# An antibody Fv against holo-[acyl-carrier-protein] synthase

The binder covered a mostly helical surface of bacterial holo-[acyl-carrier-protein] synthase, where a cluster of phenylalanines lay between a helix rich in basic residues and a neighbouring loop. All structures and binding outcomes described here were predicted by computer rather than measured.

Target sequence: MLGCDIIEIERIEKSILKFGDNFLKHILSDNEIVLYNKRGKKAEFAAGRFAAKEAVSKALGTGIGIDYRFTDIEILPNEHGKPYVYLKSQKKENIEISISHSRMNAVAVCIIKEAE

Starting Fv: VH: DVQLQESGPSLVKPSQTLSLTCSVTGDSLTLDFWSWIRKFPGNRLEYMGYVFYDGRAYYNPSLKSRISITRDTSKNQYYLDLNSVTTEDTATYYCANLLDEYWGQGTLVTVSA VL: DIVLTQSPATLSVTPGNSVSLSCRASQSVSNRLHWYQQKSHESPRLLIKFASESVSGIPSRFSGSGSGTDFTLSINSVETEDFGMYFCQQDGFMPVTFGGGTKLEIK

A model of the two together, with the target as the first chain:
Amino acid sequence: MLGCDIIEIERIEKSILKFGDNFLKHILSDNEIVLYNKRGKKAEFAAGRFAAKEAVSKALGTGIGIDYRFTDIEILPNEHGKPYVYLKSQKKENIEISISHSRMNAVAVCIIKEAE
Amino acid sequence: DVQLQESGPSLVKPSQTLSLTCSVTGDSLTLDFWSWIRKFPGNRLEYMGYVFYDGRAYYNPSLKSRISITRDTSKNQYYLDLNSVTTEDTATYYCANLLDEYWGQGTLVTVSA
Amino acid sequence: DIVLTQSPATLSVTPGNSVSLSCRASQSVSNRLHWYQQKSHESPRLLIKFASESVSGIPSRFSGSGSGTDFTLSINSVETEDFGMYFCQQDGFMPVTFGGGTKLEIK
């Protein structure tokens, strides 16, 4: 299963400026907000997580808010910096995610491997 | 640009559900807070809540469980349902896109027997 | 909820004079305070964002100041088109709340 999403960083930046913590709490889990703060409160971080969560939901064949809210999908690094996907706090090792940024956009790709 | 227009009944009886539609036009609907705001007689404004692009909603606690804000992306519309209305719900109702700071023209809804 | 108290409730002014409108928050909202104008039969219009930032298309006679709990909207040399309602709004804490408004009317 494959999912992909791209988002303009400027749109995320405008949302942060307009809605502040309310916007961030809508799309980032508490653990991801800690990471966001630690990494300098960068709009590209939030944009990457937004794109990644959309990509996961597309790969699952659902829409955000149907089976999973934004905050039900967590992307957290291990001790070596590798991102792992958690669904409702359960680590999903069969879900692989890659996030990239340009100056203006964040993109994410999600691959869900079939589990036995 | 996003443009918003409210539609629905102008008169609702007490205890009924007030249902309004906001029709959205424009070229950008991916990331926004699709809001409902009302203005009571006497010029008091109340933020009612929003539905996000992903279908998640946030509701003002003052409206408790009476409120539902939903969307239909295939029709480019979002909706307000306010249950069990009373005369105190008489107001002008606005839909708004707060990220781009657009407001609809507003629609007066009167709750009266 | 954050209570925004606007004063005065009504302000009568002769065109050409300058006025100041006050908004006080029940607790600090930092700079998360915005000003709207609403004329009769119109939708609200954003005038000033983040306490003091200008908005494109808004005449320069409108300016804002303050932070924390005390905020002021200033209108330098009021014009006849400026009469109407003025609301402050905070979005530093959910829910978003509005002030009770100041009516600007001709003296």
């Amino acid at each position: 299963m494959l999912g992909c999403d791209i988002i303009e960083i400027e749109r995320i930046e405008k949302s942060i400026l307009k809605f502040g913590d309310n916007f961030l709490k809508h799309i980032l889990s508490d653990n991801e907000i800690v990471l966001y703060n630690k990494r300098g409160k960068k709009a590209e971080f939030a944009a990457g997580r937004f794109a990644a969560k959309e990509a996961v939901s597309k790969a699952l064949g659902t829409g955000i808010g149907i089976d999973y809210r934004f905050t039900d999908i967590e992307i957290l690094p291990n001790e070596h910096g590798k991102p792992y996907v958690y669904l409702k706090s359960q680590k999903k090792e069969n879900i692989e995610i890659s996030i990239s940024h340009s100056r203006m956009n964040a993109v994410a790709v999600c691959i869900i491997k079939e589990a036995e | 640009d996003v443009q918003l227009q409210e539609s629905g009944p102008s008169l609702v009886k007490p205890s009924q559900t007030l249902s309004l539609t906001c029709s959205v036009t424009g070229d950008s609907l991916t990331l926004d807070f699709w809001s409902w705001i009302r203005k009571f007689p006497g010029n008091r404004l109340e933020y009612m809540g929003y539905v996000f692009y992903d279908g998640r909603a946030y509701y003002n606690p003052s409206l408790k469980s009476r409120i539902s804000i939903t969307r239909d992306t295939s029709k480019n519309q979002y909706y307000l349902d306010l249950n069990s209305v009373t005369t105190e719900d008489t107001a002008t109702y606005y839909c708004a896109n707060l990220l781009d700071e657009y407001w609809g023209q507003g629609t007066l809804v009167t709750v009266s027997a | 909820d954050i209570v925004l108290t606007q004063s005065p409730a009504t302000l009568s002014v002769t065109p050409g004079n300058s006025v100041s409108l006050s908004c006080r928050a029940s607790q600090s909202v930092s700079n998360r305070l915005h000003w709207y104008q609403q004329k009769s039969h119109e939708s609200p219009r954003l005038l000033i964002k983040f306490a003091s930032e200008s908005v494109s298309g808004i005449p320069s006679r409108f300016s804002g100041s303050g932070s924390g709990t005390d905020f002021t909207l200033s209108i330098n040399s009021v014009e006849t088109e400026d009469f109407g309602m003025y609301f402050c709004q905070q979005d530093g804490f959910m829910p978003v709340t509005f002030g009770g408004g100041t009516k600007l009317e001709i003296k």

Numbering runs sequentially along each chain, not by an antibody scheme. Binder residues are labelled heavy or light, and all others belong to the target.

In the starting model, heavy L31, heavy F33 and heavy F52 shared the aromatic patch formed by target F19, F23, F50 and F70. CDR-H3 and the light chain met the helix carrying K14, S15, L17 and K18. Each trial made one or more swaps in the running best, which at first was this starting Fv.

## The heavy chain at the aromatic patch and the R69 loop

Trial 1, heavy Y50D + F52P, weakened the modelled interaction. Heavy F52 had rested against target F23, H26, I27, F50 and F70, while heavy Y50 only grazed N22 and H26. The variant could not be placed reliably, so its contacts were unknown. Losing both rings and constraining the backbone with proline may have disturbed CDR-H2, but neither swap could be blamed alone.

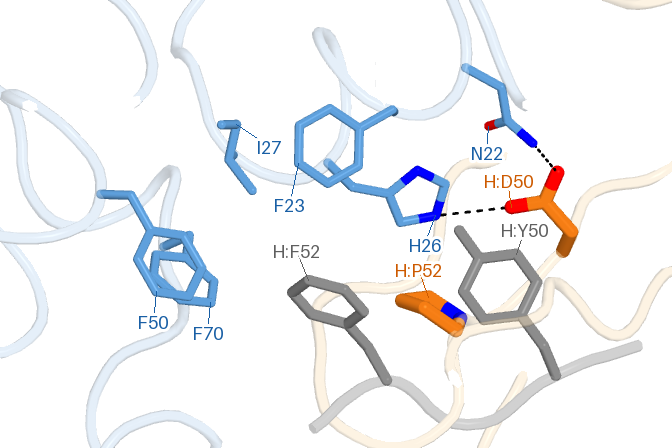
Heavy Y50D + F52P near target N22, F23, H26, I27, F50 and F70, with old side chains in gray, new ones in orange and target residues in blue. Only one of the repeated predictions is pictured each time, with dashes for its possible hydrogen bonds; the discussion ignores those that don't recur across predictions.

In trial 2, heavy F52R was predicted to be tolerated, with no clear gain or loss. The pose shifted, and the arginine exchanged the ring's hydrophobic contacts for a salt bridge to E54, which also gained a hydrogen bond from heavy Y53. These polar contacts plausibly compensated for the lost packing. The starting design remained the running best.

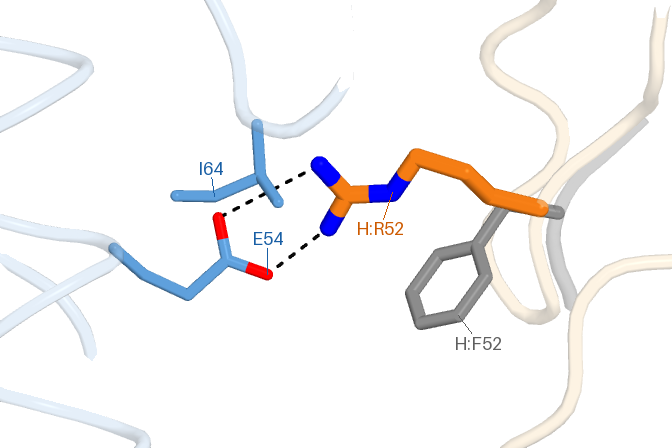
Heavy F52R beside target E54 and I64, with the old binder superimposed on the new pose.

Trial 3 combined heavy L31Q + F52L, and the predicted effect was negative. Heavy L31 had nestled among target R11, I12, F23 and F50, next to the surface covered by heavy F52. No dependable pose emerged for the variant. A polar amide facing phenylalanines and a smaller side chain at heavy position 52 could each have covered the patch less well. Neither was kept.

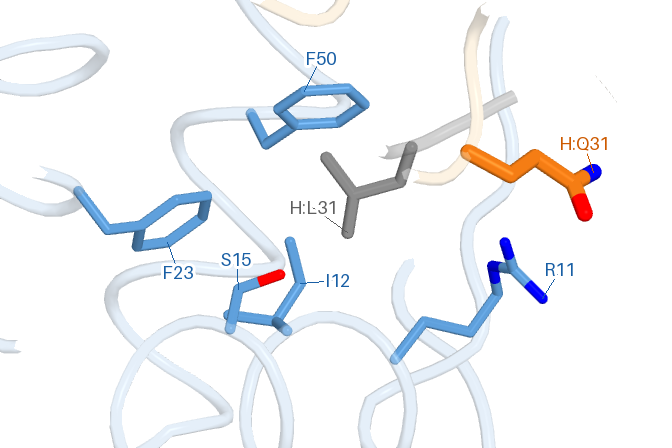
Heavy L31Q among target R11, I12, S15, F23 and F50, with the variant superimposed on the earlier pose.

With heavy R56S in trial 4, the modelled interaction became much stronger. The arginine had hydrogen-bonded to the backbone of H26, but it also held a positive charge close to target R69. Serine still offered a hydrogen bond to H26 and touched R69, without that charge. The pose shifted, bringing heavy F33 against H26 and letting heavy Y53 contact F70 and hydrogen-bond to E54. Relief of repulsion, perhaps along with reduced bulk, probably allowed the loop to settle. This variant became the running best.

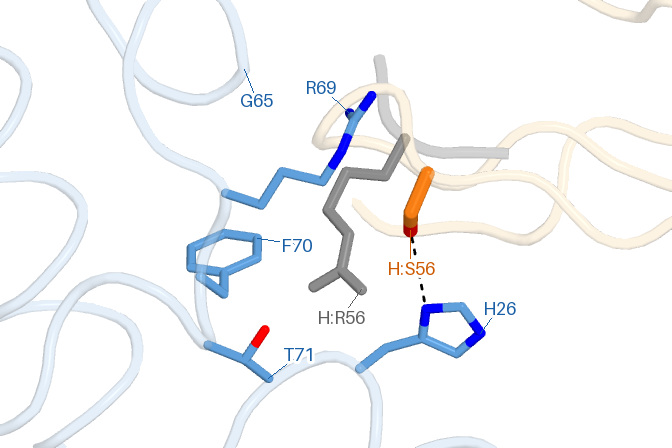
Heavy R56S with target H26, G65, R69, F70 and T71.

Heavy F33Y + D100N, in trial 5, was predicted to be damaging. Tyrosine preserved the ring contacts with F19, F23 and H26 and added a hydrogen bond to H26, while the backbone of heavy L31 gained one to S15. However, heavy S56 lost its bond to H26, and neutral heavy N100 gave up the aspartate's salt bridge to K14. The lost charge pair was a plausible cause, though the swaps were not tested separately. The running best stood.

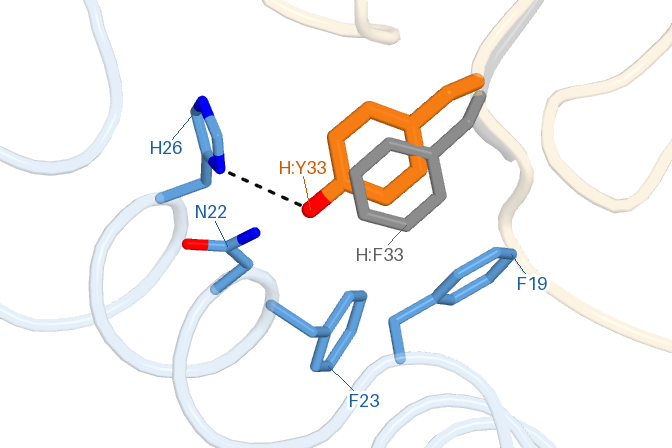
Heavy F33Y with target F19, N22, F23 and H26.

Trial 6 introduced heavy D54G, and the modelled interaction got weaker. The aspartate had lain against I64, R69 and F70 and hydrogen-bonded to the backbone of F70. With glycine, the binder took a different pose, in which the backbone of heavy G54 bonded to target E54 and K58. This suggested that the aspartate helped anchor CDR-H2 beside the target loop, and it was retained.

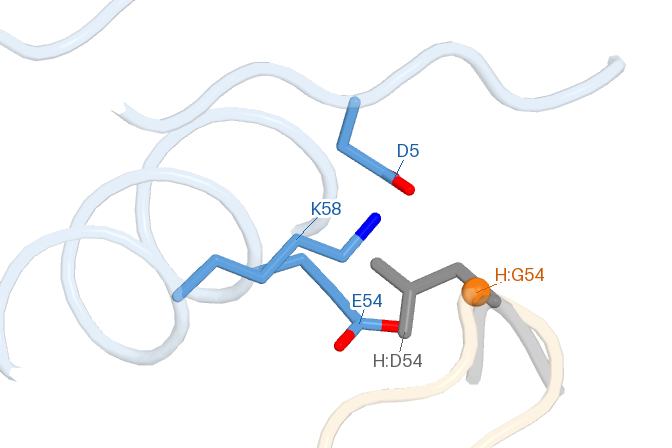
Heavy D54G near target D5, E54 and K58, with the old binder overlaid on the new pose.

For heavy F33W + G55P in trial 7, the predicted effect was strongly negative. The pose was again different: tryptophan lay against H26, I27 and F70, whereas phenylalanine had reached F19, F23 and H26. Proline made no lasting contact where glycine had brushed R69. Either the larger ring or the stiffer backbone might have been incompatible with the earlier fit, and both swaps were dropped.

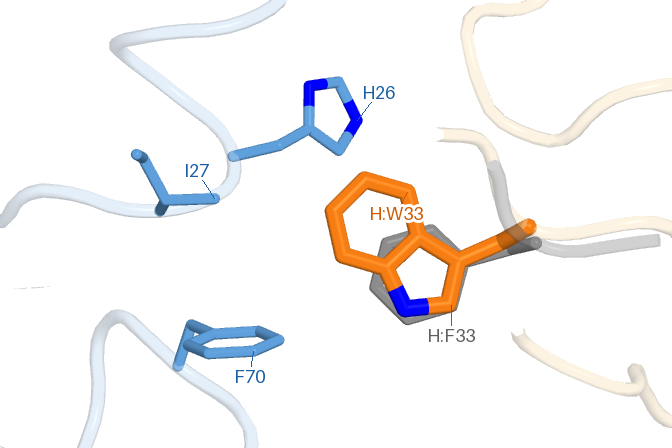
Heavy F33W with target H26, I27 and F70, the old binder overlaid on the new pose.

## CDR-L3, CDR-H1 and CDR-H3 along the basic helix

Trial 8, light D91T + M94L, was predicted to be advantageous. Light D91 had only skimmed K18 and F19, but threonine fitted against both and hydrogen-bonded to the backbone of K18. Light L94 reached N22, where methionine had made no stable contact. Nearby, light R32 gained a bond to the backbone of I16, light H34 met K18 and light F50 met L17.

Threonine can donate a hydrogen bond to a backbone carbonyl, which a charged aspartate cannot, and its methyl group suits a neighbouring ring. That may have helped seat the light chain, although this trial alone could not divide the credit. Both swaps entered the running best.

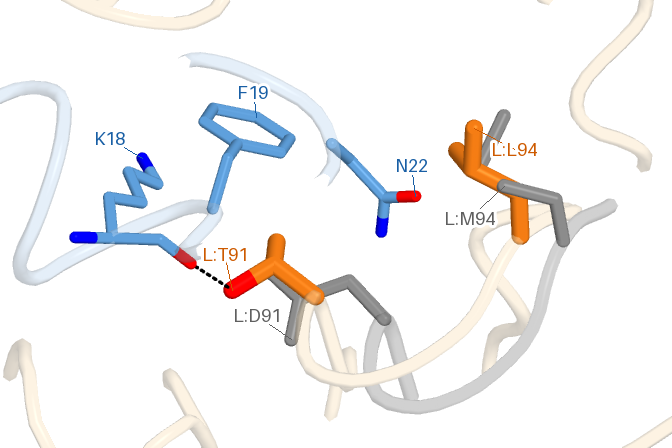
Light D91T + M94L with target K18, F19 and N22.

In trial 9, heavy L31V + L99V strengthened the modelled interaction. Heavy V31 stayed against target F23 and F50 and leaned on R11, replacing a backbone hydrogen bond to that residue. Heavy V99 kept the leucine's contacts with S15 and F19 and added K14. Valine is shorter than leucine and branches nearer the backbone, so it may have fitted more snugly against the helix. The pair was carried forward, with the share of each swap unresolved.

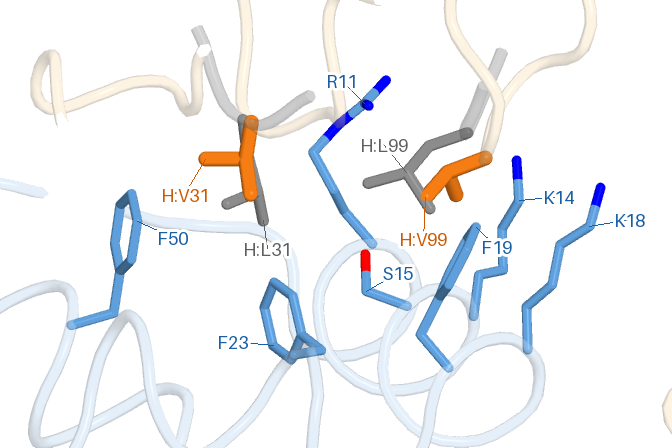
Heavy L31V + L99V with target R11, K14, S15, K18, F19, F23 and F50.

## The rim near H26 and R11

Heavy S56G, in trial 10, left the modelled interaction about as strong as before. Glycine lost the serine's hydrogen bond to H26 and kept only a glancing contact with R69. Since that bond appeared dispensable, the gain in trial 4 probably owed more to removing arginine than to adding serine. The running best kept heavy S56.

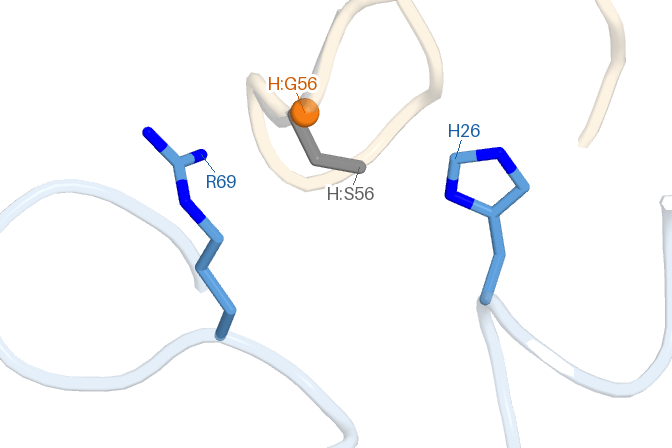
Heavy S56G beside target H26 and R69.

Trial 11 tested heavy T30Q, and the predicted effect was neutral. Threonine had scarcely reached R11, while the longer glutamine lay against it and formed a hydrogen bond. At the same time, heavy D100 lost its salt bridge to R11. The target arginine seemed simply to have changed partners, and the swap was not adopted.

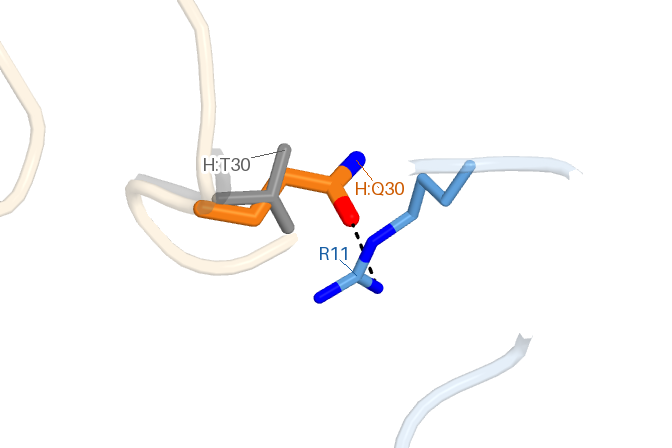
Heavy T30Q beside target R11.

Heavy T30S + light F93M, in trial 12, was predicted to be tolerated without being advantageous. Serine gained a hydrogen bond to R11, and methionine remained at the fringe of N22, as phenylalanine had. A hydrogen bond at the rim competes with water, which may explain why this one added little. The running best was unchanged.

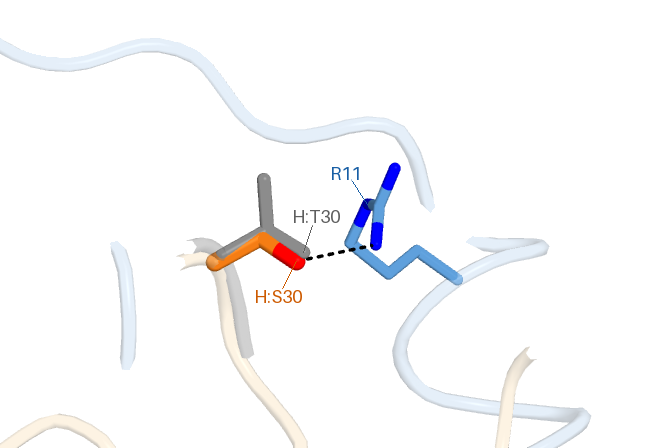
Heavy T30S next to target R11.

## Both chains around K18, F19 and H26

Trial 13 made the single swap light T91D, and the modelled interaction became much weaker. The restored aspartate formed a salt bridge with K18 but lost the threonine's bond to the K18 backbone and its contact with F19. Heavy L98 also lost its backbone bond to K18 and its contact with F19. Heavy D27 replaced heavy D100 as the salt-bridge partner of R11, and heavy V99 gained contact with K18.

Because light L94 stayed in place, this trial isolated the value of light T91, which was retained. An acid facing a lysine looks attractive, but close packing and backbone hydrogen bonding apparently mattered more here.

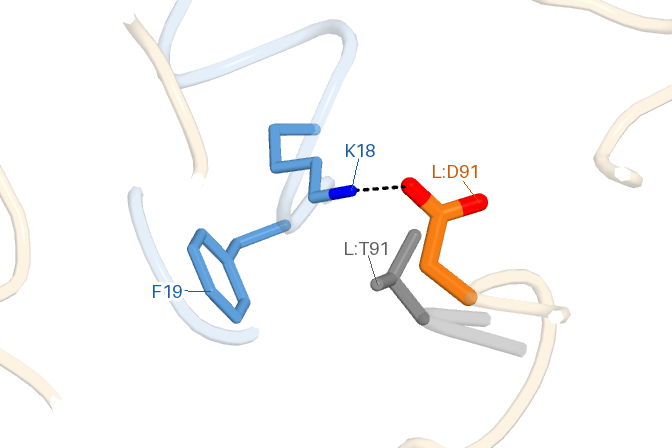
Light T91D with target K18 and F19.

In trial 14, heavy Y50P + light H34L was predicted to be severely damaging. In the running best, heavy Y50 lay against H26 and hydrogen-bonded to it, and proline did neither. Leucine at light position 34 still touched K18. Elsewhere, heavy S56 lost its bond to H26, heavy L98 left F19 and heavy D100 lost its bridge to R11. New contacts from heavy D27 to R11, heavy V31 to I12 and heavy D32 to S15 did not compensate. Proline, which often disrupts a beta strand, was a plausible but unproven cause. Neither swap was kept.

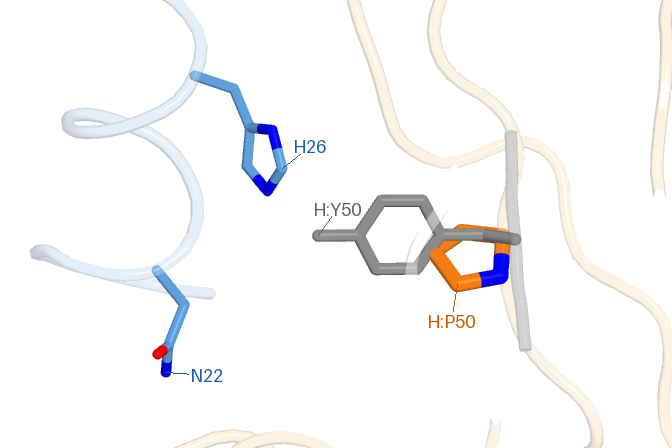
Heavy Y50P with target N22 and H26.

Trial 15 paired heavy V99L + light T91D, with a strongly negative predicted effect. Leucine still met S15 and F19 but touched K18 instead of K14. Aspartate again traded the bond to the K18 backbone for a salt bridge, this time staying against F19. Heavy L98 lost its backbone bond to K18, light R32 its bond to I16, and light H34 its contact with K18. Since light T91D had been very costly alone, little could be concluded about the leucine. The running best remained in place.

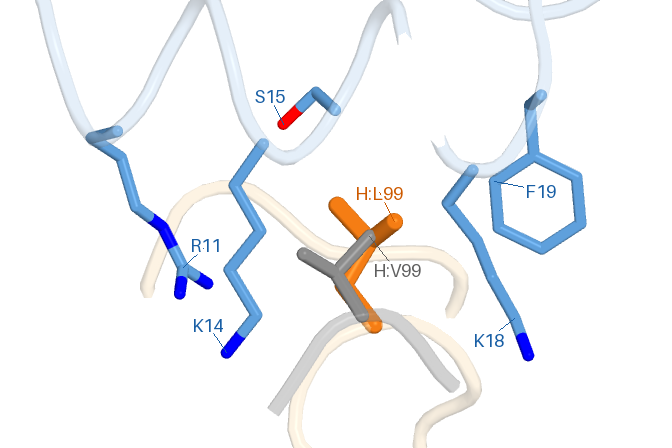
Heavy V99L with target R11, K14, S15, K18 and F19.

With heavy Y50P + light F50W in trial 16, the modelled interaction weakened sharply. Tryptophan covered L17 and K18 as phenylalanine had, while proline again gave up H26. Heavy Y53 left target F50, heavy L98 left F19, and heavy D100 lost its bridge to R11. The same new CDR-H1 contacts appeared as in trial 14. That repeated pattern pointed toward the shared proline, although it was never tested alone, and the pair was discarded.

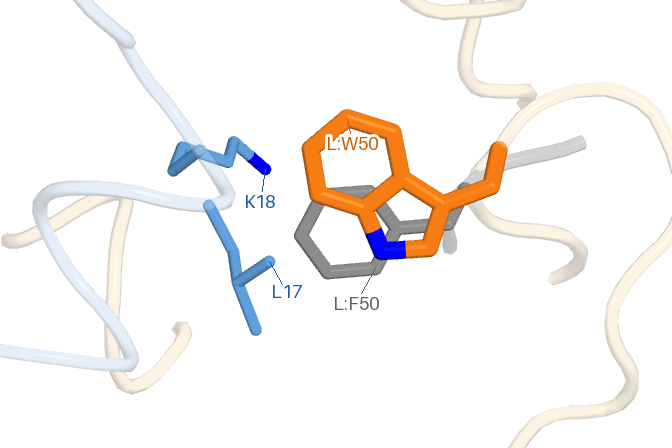
Light F50W with target L17 and K18.

Heavy V99W + light G92A, in trial 17, was predicted to be highly damaging. Tryptophan touched R11 and S15 and hydrogen-bonded to S15, but lost the valine's contacts with K14 and F19. Light A92 made a backbone hydrogen bond to N22, which glycine had only grazed. Meanwhile, heavy D100 lost its salt bridge to K14 and light R32 its bond to the I16 backbone. The bulky indole may have displaced the loops from the helix, though an effect of alanine on the shape of CDR-L3 could not be excluded. Neither swap was carried forward.

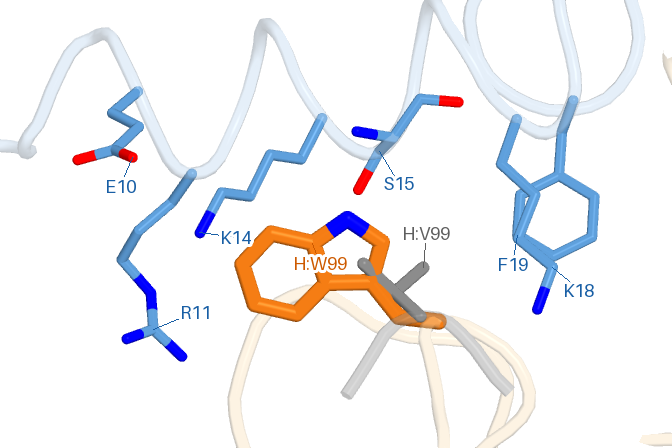
Heavy V99W with target E10, R11, K14, S15, K18 and F19.

## The whole interface

The best design overall came from trial 9 and carried heavy L31V + R56S + L99V and light D91T + M94L. Its modelled interaction was much stronger than that of the starting Fv, and its interface was predicted with confidence.

Final Fv: VH: DVQLQESGPSLVKPSQTLSLTCSVTGDSLTVDFWSWIRKFPGNRLEYMGYVFYDGSAYYNPSLKSRISITRDTSKNQYYLDLNSVTTEDTATYYCANLVDEYWGQGTLVTVSA VL: DIVLTQSPATLSVTPGNSVSLSCRASQSVSNRLHWYQQKSHESPRLLIKFASESVSGIPSRFSGSGSGTDFTLSINSVETEDFGMYFCQQTGFLPVTFGGGTKLEIK

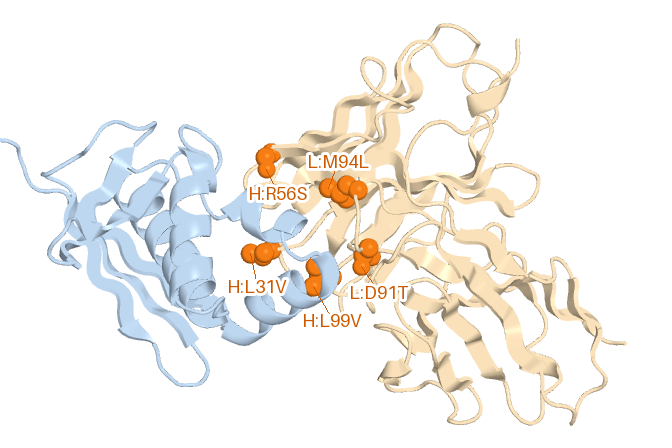
The final complex, with the target in pale blue, the binder in pale orange and side chains that differ from the start as orange spheres.

The predictions favored hydrophobic cover for the target's phenylalanines, supplied by heavy V31, heavy F33, heavy F52 and heavy L98, although arginine at heavy position 52 was tolerated when it reached E54. Around that core, they favored heavy Y50 bonded to H26, heavy Y53 to E54 and heavy D54 to the F70 backbone. Heavy position 56, beside target R69, did best with a small, uncharged residue.

Along the basic helix, the preferred design used compact branched side chains, heavy V99 and especially light T91. Heavy D100 and heavy E101 paired with the target's positive charges, light R32 bonded to the backbone from I16 to K18, and light H34, light F50 and light L94 completed the packing.

The predictions argued against arginine at heavy position 56, glycine at heavy position 54 and aspartate at light position 91. From paired swaps only, they also cautioned against prolines in CDR-H2, tryptophan at heavy positions 33 or 99, and removing the charge of heavy D100. Extra hydrogen bonds from heavy position 30 to R11 brought no predicted benefit.